Engineer: An isoleucine on one of the target's helices lies right under the binder. The target is a decarboxylase from Enterobacteriaceae, and the binder is a nanobody, numbered sequentially along its chain.

Target: MPFVRIMTGDRYSEIQQKQISDILHQALTETFAVPAQDRFHFFECFAAGDRYIDRHYLSTGRTEGAILFNIVAGKPRSTEQKSALYRQLAAQLNEKMGIDGGDVMVVIQFTAAEDWSFSGGKRYQP

Starting nanobody: QVQLVESGGGLVQAGGSLRLSCVVSGSTIKGALLGWYRQAPGKQRELVAAILDDGYIHYVDSVKGRFTISKDNAKKTVYLQMNSLKPEDTADYFCNLQFFGREFIDVWGQGTQVTVSS

This is the structural model for those sequences.
Amino acid sequence: MPFVRIMTGDRYSEIQQKQISDILHQALTETFAVPAQDRFHFFECFAAGDRYIDRHYLSTGRTEGAILFNIVAGKPRSTEQKSALYRQLAAQLNEKMGIDGGDVMVVIQFTAAEDWSFSGGKRYQP
Amino acid sequence: QVQLVESGGGLVQAGGSLRLSCVVSGSTIKGALLGWYRQAPGKQRELVAAILDDGYIHYVDSVKGRFTISKDNAKKTVYLQMNSLKPEDTADYFCNLQFFGREFIDVWGQGTQVTVSS
Repeated sequence: MPFVRIMTGDRYSEIQQKQISDILHQALTETFAVPAQDRFHFFECFAAGDRYIDRHYLSTGRTEGAILFNIVAGKPRSTEQKSALYRQLAAQLNEKMGIDGGDVMVVIQFTAAEDWSFSGGKRYQP
Repeated sequence: QVQLVESGGGLVQAGGSLRLSCVVSGSTIKGALLGWYRQAPGKQRELVAAILDDGYIHYVDSVKGRFTISKDNAKKTVYLQMNSLKPEDTADYFCNLQFFGREFIDVWGQGTQVTVSS
């Protein structure tokens, strides 16, 4: 169910974007019980003049590599599930891609099933 | 302080093979985007192949099935195995490293010439 806007600068290549999406999806499947076939990730790439991001607000230091994951999920998850997601996502981005944890920002919004229509004008009924 | 040194270029007959190597010093290559680019005289530099990790590999269409990119993290080396070489593969070949660690890194090697005679 979740769709994710992955907001980055314009320096990530397509195969880096693919690996970011794969890392995110694995974290969602393992911490949020998202089905393996339920991936909707959208990259929004900003030129330097199109985003303004505080370097140090609640971060050890943001760089050109800063990423905001805006996750619109379905039913609510617990604080423990959300904390696990944040930890796994930051850890795997660092381990596999060298992305510093200070560059990883996540915001989650939860929705009801009735807020979704996946196709055909039909209201989602789980 | 990050340096890339290519080797393995040379003159080869059409249909032949070459293996290019790029040794990286001053940085890990784990988590880095490593690429091979080429530039023929009078043309723009173009991507040939890129690798992040196993399963995250890209080839330009003209080399698919003939070229293989690989890397060895312990040796800090990226390779380009070039098989079934054609005269149109003649170019200077450059290694590139891009890394989004604590600082963005985008470094190029000096290049190695590949000449494929008909």

How do they meet?

Analyst: That isoleucine is Ile15, and its helix faces the nanobody's CDR1 and CDR2, while CDR3 lies against target loops around Arg11 and Gly98. Every structure and outcome here is computed, not measured. Each design mutates the parent, meaning the best nanobody so far.

Engineer: What are Gly31Phe and Leu52Phe together likely to do to binding?

Analyst: Likely diminish it greatly. In the parent, CDR1's Gly31 grazes target Lys96 and Met97, and CDR2's Leu52 rests on target Ile15, Gln16 and Gln19. The variant has no reliable pose. Either ring might crowd the interface, so the starting design stays.

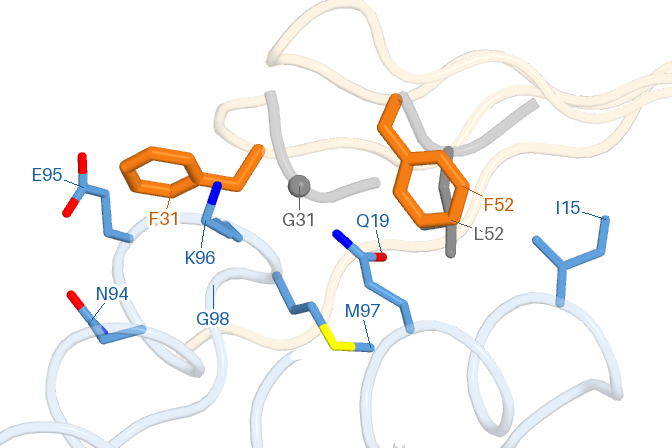
Leu52Phe and Gly31Phe near target Ile15, Gln19 and Met97, with old side chains gray, new ones orange and target residues blue. Here and below, any dashes link polar atoms that lie close in one sampled model; the text follows the consensus of the predictions, so the two can differ.

Engineer: Would you expect Ala50Lys with Leu52His to help engage the target?

Analyst: No, they should hinder engagement severely. CDR2's Ala50 only brushes target Ile15, and with both mutations no convincing complex emerges. Putting polar groups beside that hydrophobic side chain is plausibly costly, though I can't separate their effects.

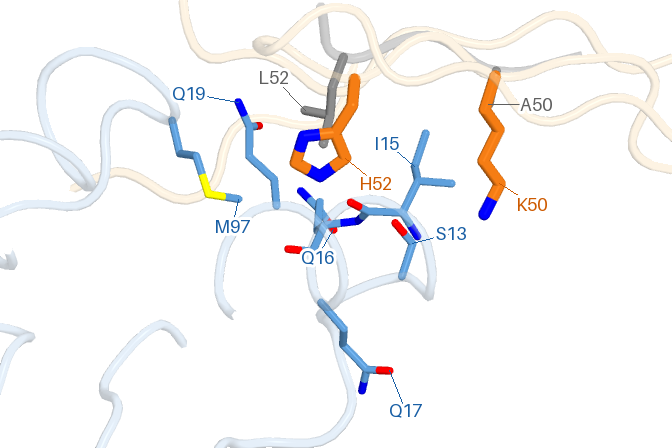
Leu52His and Ala50Lys, laid onto the parent's pose, near target Ile15, Gln16 and Gln19.

Engineer: Will the target be bound less tightly after Gly31Ala and Tyr56Ser?

Analyst: Yes, far less tightly, by prediction. CDR2's Tyr56 lies against target Lys18, Gln19 and Asp22, hydrogen bonding to the aspartate. The variant's placement is uncertain. Serine keeps a hydroxyl but lacks the ring's reach and surface, a possible cause, although the alanine may contribute.

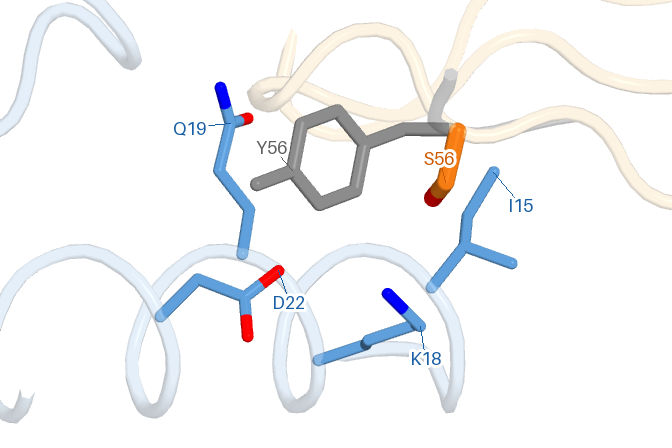
Tyr56Ser, laid onto the parent's pose, near target Lys18, Gln19 and Asp22.

Engineer: Is Gly31Val with Asp54Pro deleterious to binding?

Analyst: No, the pair is predicted to be advantageous, and becomes the parent. Valine packs against target Lys96, Met97 and Gly98, where glycine made only glancing contact. CDR2 position 54 has no lasting contact before or after, but proline may stiffen the loop. Either could be responsible.

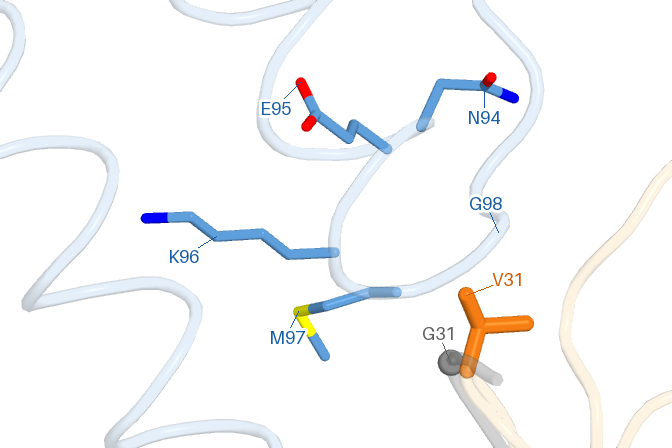
Gly31Val beside target Lys96, Met97 and Gly98.

Engineer: What is the net effect of Phe99Arg?

Analyst: A predicted net gain, so it carries forward. In CDR3, Phe99 just grazes target Gly98, and arginine makes no steady contact. The nanobody's Phe100 even loses a backbone hydrogen bond to target Ile99. The contacts don't explain this gain.

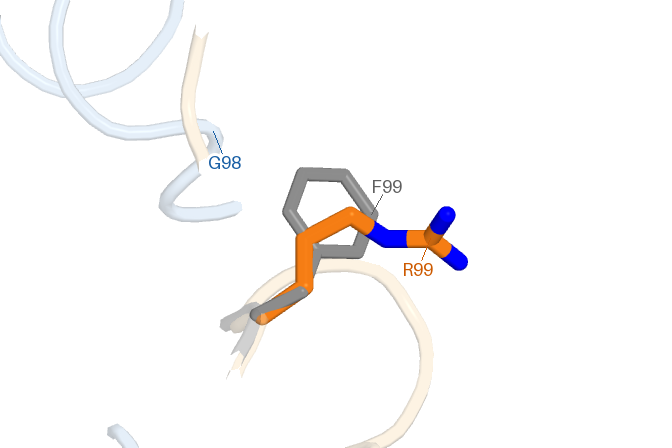
Phe99Arg near target Gly98.

Engineer: What are Tyr56Val and Gln98Trp likely to do?

Analyst: Likely weaken binding greatly. No dependable pose remains. Valine cannot supply Tyr56's hydrogen bond to target Asp22, and tryptophan adds bulk in CDR3 where Gln98 lightly touches target Arg11 and Gln16. Either might be the problem.

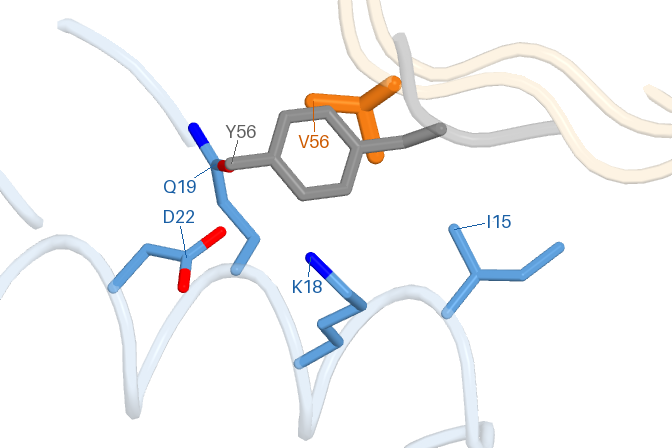
Tyr56Val near target Lys18, Gln19 and Asp22.

Engineer: Would you expect Asp53Asn to help?

Analyst: Yes, it should help, and it joins the parent. This CDR2 aspartate scarcely reaches target Gln19, whereas asparagine hydrogen bonds to Gln19 and to the backbone of target Lys96. The amide is about the same size but drops the charge and adds a donor, which probably lets it link these two helices.

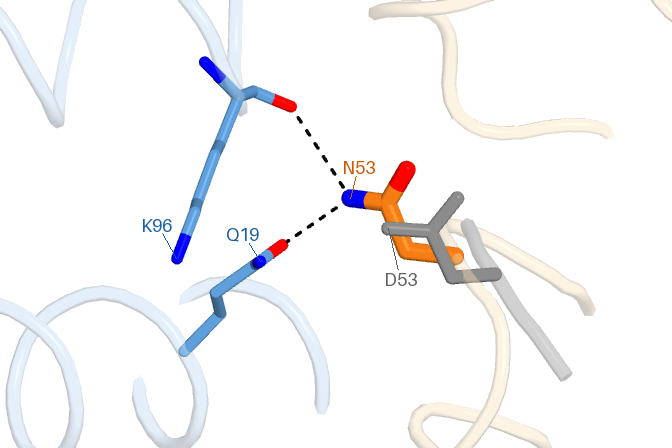
Asp53Asn with target Gln19 and Lys96.

Engineer: Will the target be held less tightly after Val31Trp?

Analyst: Yes, much less tightly in the model. Tryptophan still packs against target Met97 and Gly98 and gains a hydrogen bond to the backbone of Glu95, but loses valine's packing with Lys96. I infer that the ring is too bulky for this spot, despite the new bond. Valine stays.

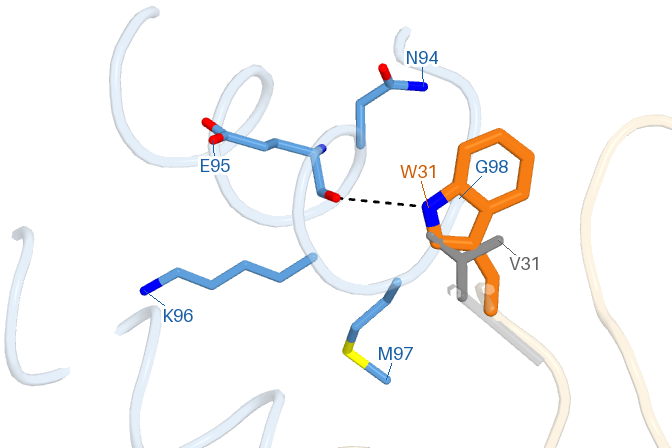
Val31Trp beside target Glu95, Lys96, Met97 and Gly98.

Engineer: Is Ile51Thr deleterious?

Analyst: No, it is predicted to be about neutral. Both residues barely reach target Ile15 from CDR2, so the added polarity presumably changes little at the interface. The parent keeps isoleucine.

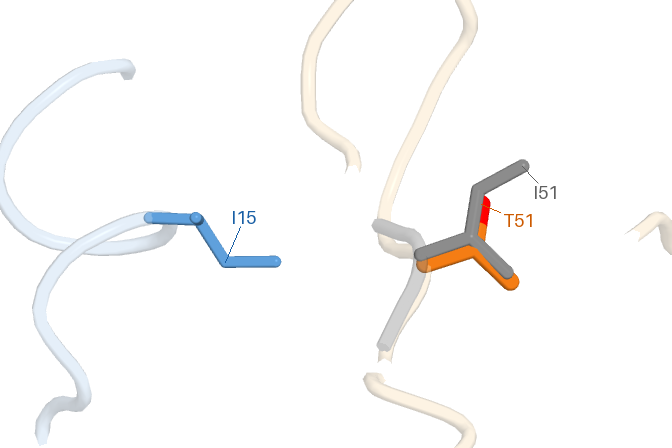
Ile51Thr near target Ile15.

Engineer: What is the net effect of Tyr56Arg with Phe100Tyr?

Analyst: A large predicted loss, with no trustworthy pose. Arginine could in principle pair with target Asp22, but it gives up the aromatic ring and brings positive charge near target Lys18. CDR3's Phe100 nestles against target Arg11, Tyr12 and Gly65, where an added hydroxyl may not fit. Neither can be singled out.

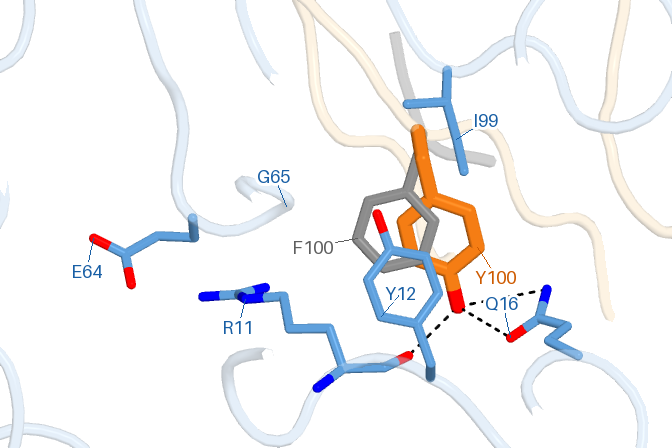
Phe100Tyr near target Arg11, Tyr12 and Gly65.

Engineer: What are Val31Gly and Arg102Lys likely to do to binding?

Analyst: Likely enhance it, making this the new parent. Glycine trades valine's packing for faint contact with target Lys96, Met97 and Gly98. In CDR3, lysine keeps arginine's salt bridge to target Asp100 and also packs against it. Meanwhile the nanobody's Lys30 gains a salt bridge to target Glu95. Glycine may let CDR1 settle differently, but the credit belongs to the pair.

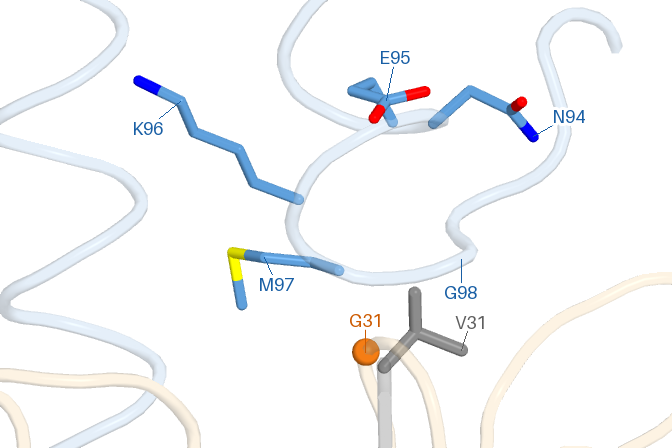
Val31Gly beside target Glu95, Lys96, Met97 and Gly98.

Engineer: Would you expect Leu33Thr to help engagement?

Analyst: No, it should hinder it badly. CDR1's Leu33 sits against target Ile15 and Gln16, and this mutation alone leaves no credible complex. Threonine is shorter and more polar, so it probably fails to cover the isoleucine.

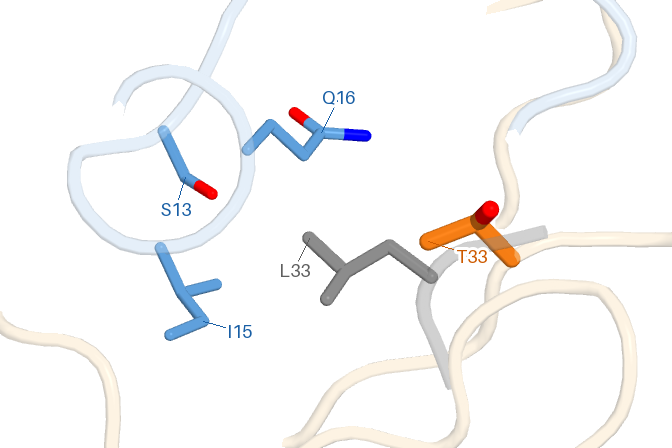
Leu33Thr near target Ile15 and Gln16.

Engineer: Will the target be bound less tightly after Gly101Arg and Phe104Tyr?

Analyst: Yes, the prediction is less tightly. Both are in CDR3. Gly101 skims target Thr63, Gly98, Asp100 and Asp103, while arginine brushes only Gly98 and Asp100. Tyrosine packs against target Arg11 as phenylalanine does. The nanobody's Lys102 loses its packing and salt bridge with Asp100, hinting that the loop shifts.

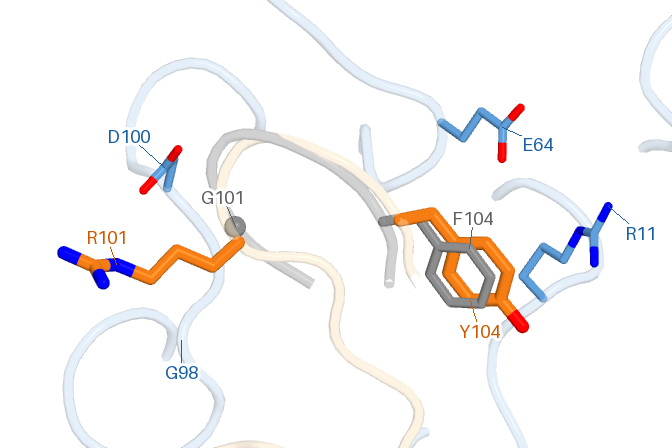
Gly101Arg and Phe104Tyr near target Arg11, Gly98 and Asp100.

Engineer: Is Phe100Gly with Phe104Met deleterious?

Analyst: Yes, strongly so in the prediction. Methionine maintains contact with target Arg11, but glycine gives up the ring's packing against Arg11, Tyr12 and Gly65, merely grazing Arg11 and Gly98. That vacated space is the likelier cause, though the mutations come together.

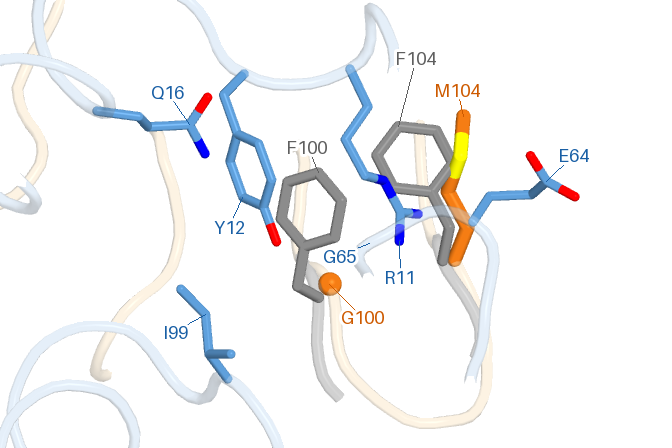
Phe100Gly and Phe104Met near target Arg11, Tyr12 and Gly65.

Engineer: What is the net effect of Leu33Glu?

Analyst: A large computed loss. Leucine's fit against target Ile15 and Gln16 gives way to an unresolved pose. Glutamate has the length threonine lacks but would put a charge against the isoleucine, so both results suggest a need for hydrophobic contact.

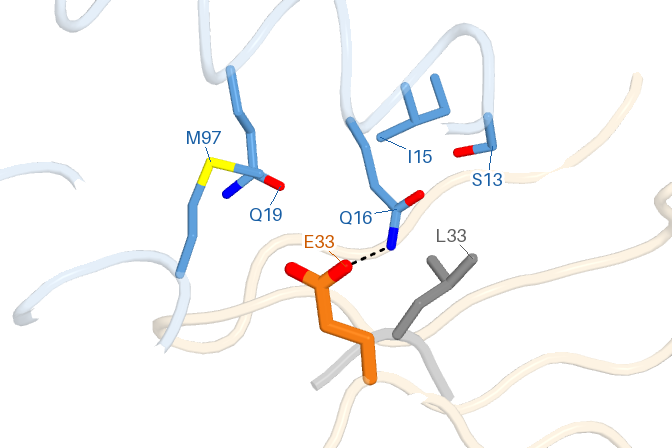
Leu33Glu near target Ile15 and Gln16.

Engineer: What's Lys102His likely to do to binding?

Analyst: Likely nothing much, so lysine stays. Histidine only brushes target Thr63 and Asp100, without lysine's packing or salt bridge. That bridge therefore seems dispensable, and its loss alone may not explain the Gly101Arg and Phe104Tyr result.

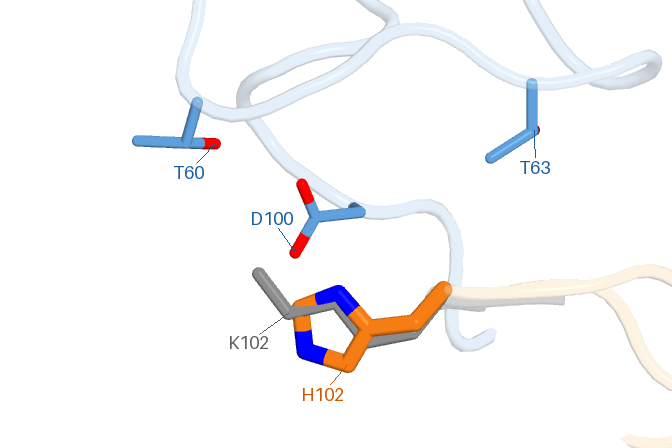
Lys102His near target Thr63 and Asp100.

Engineer: Would you expect Asn53Leu to help?

Analyst: No, it should hinder engagement sharply, and no reliable pose is found. Asparagine packs against target Gln19 and hydrogen bonds to it and to the Lys96 backbone. Leucine is similar in shape but cannot hydrogen bond through its side chain. Together with the aspartate result, that points to a preference for a neutral polar group.

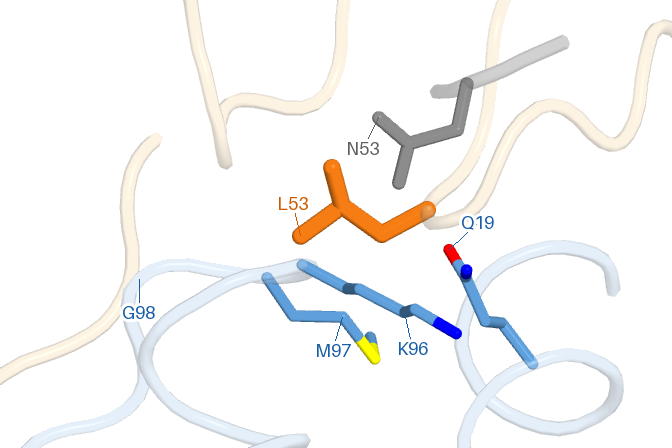
Asn53Leu, laid onto the parent's pose, near target Gln19 and Lys96.

Engineer: Which design comes out best overall?

Analyst: The one carrying Asp53Asn, Asp54Pro, Phe99Arg and Arg102Lys, with position 31 back at glycine. It is predicted to bind far better than the starting nanobody, with a confidently modelled interface.

Final nanobody: QVQLVESGGGLVQAGGSLRLSCVVSGSTIKGALLGWYRQAPGKQRELVAAILNPGYIHYVDSVKGRFTISKDNAKKTVYLQMNSLKPEDTADYFCNLQRFGKEFIDVWGQGTQVTVSS

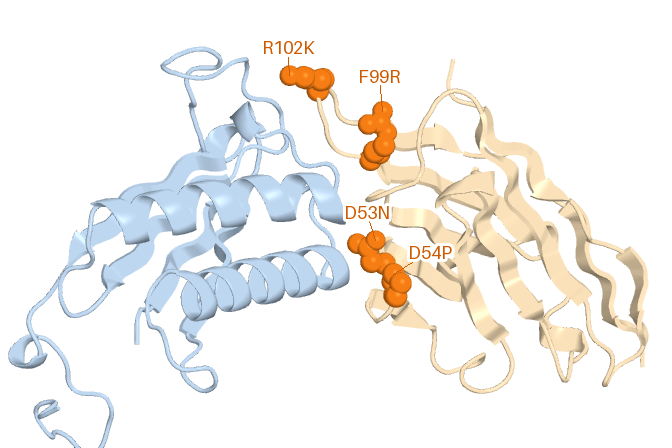
The final complex, with the target pale blue, the binder pale orange and side chains that differ from the start as orange spheres.

Engineer: So what does this target want from a binder?

Analyst: The predictions favor hydrophobic cover for target Ile15, supplied by Leu33 and Leu52, and a neutral amide at nanobody position 53 linking target Gln19 to the Lys96 backbone. They also favor keeping Tyr56 against target Lys18, Gln19 and Asp22, and Phe100 and Phe104 against the loop around target Arg11. The evidence is firmest for positions 33 and 53, since 52, 56, 100 and 104 change only in pairs. Lys30 and Lys102 meet target Glu95 and Asp100, though histidine serves about as well at 102.

The things to avoid are polar or charged replacements at 33, a bulky ring at 31, leucine or aspartate at 53, and probably removing the rings at 56 and 100.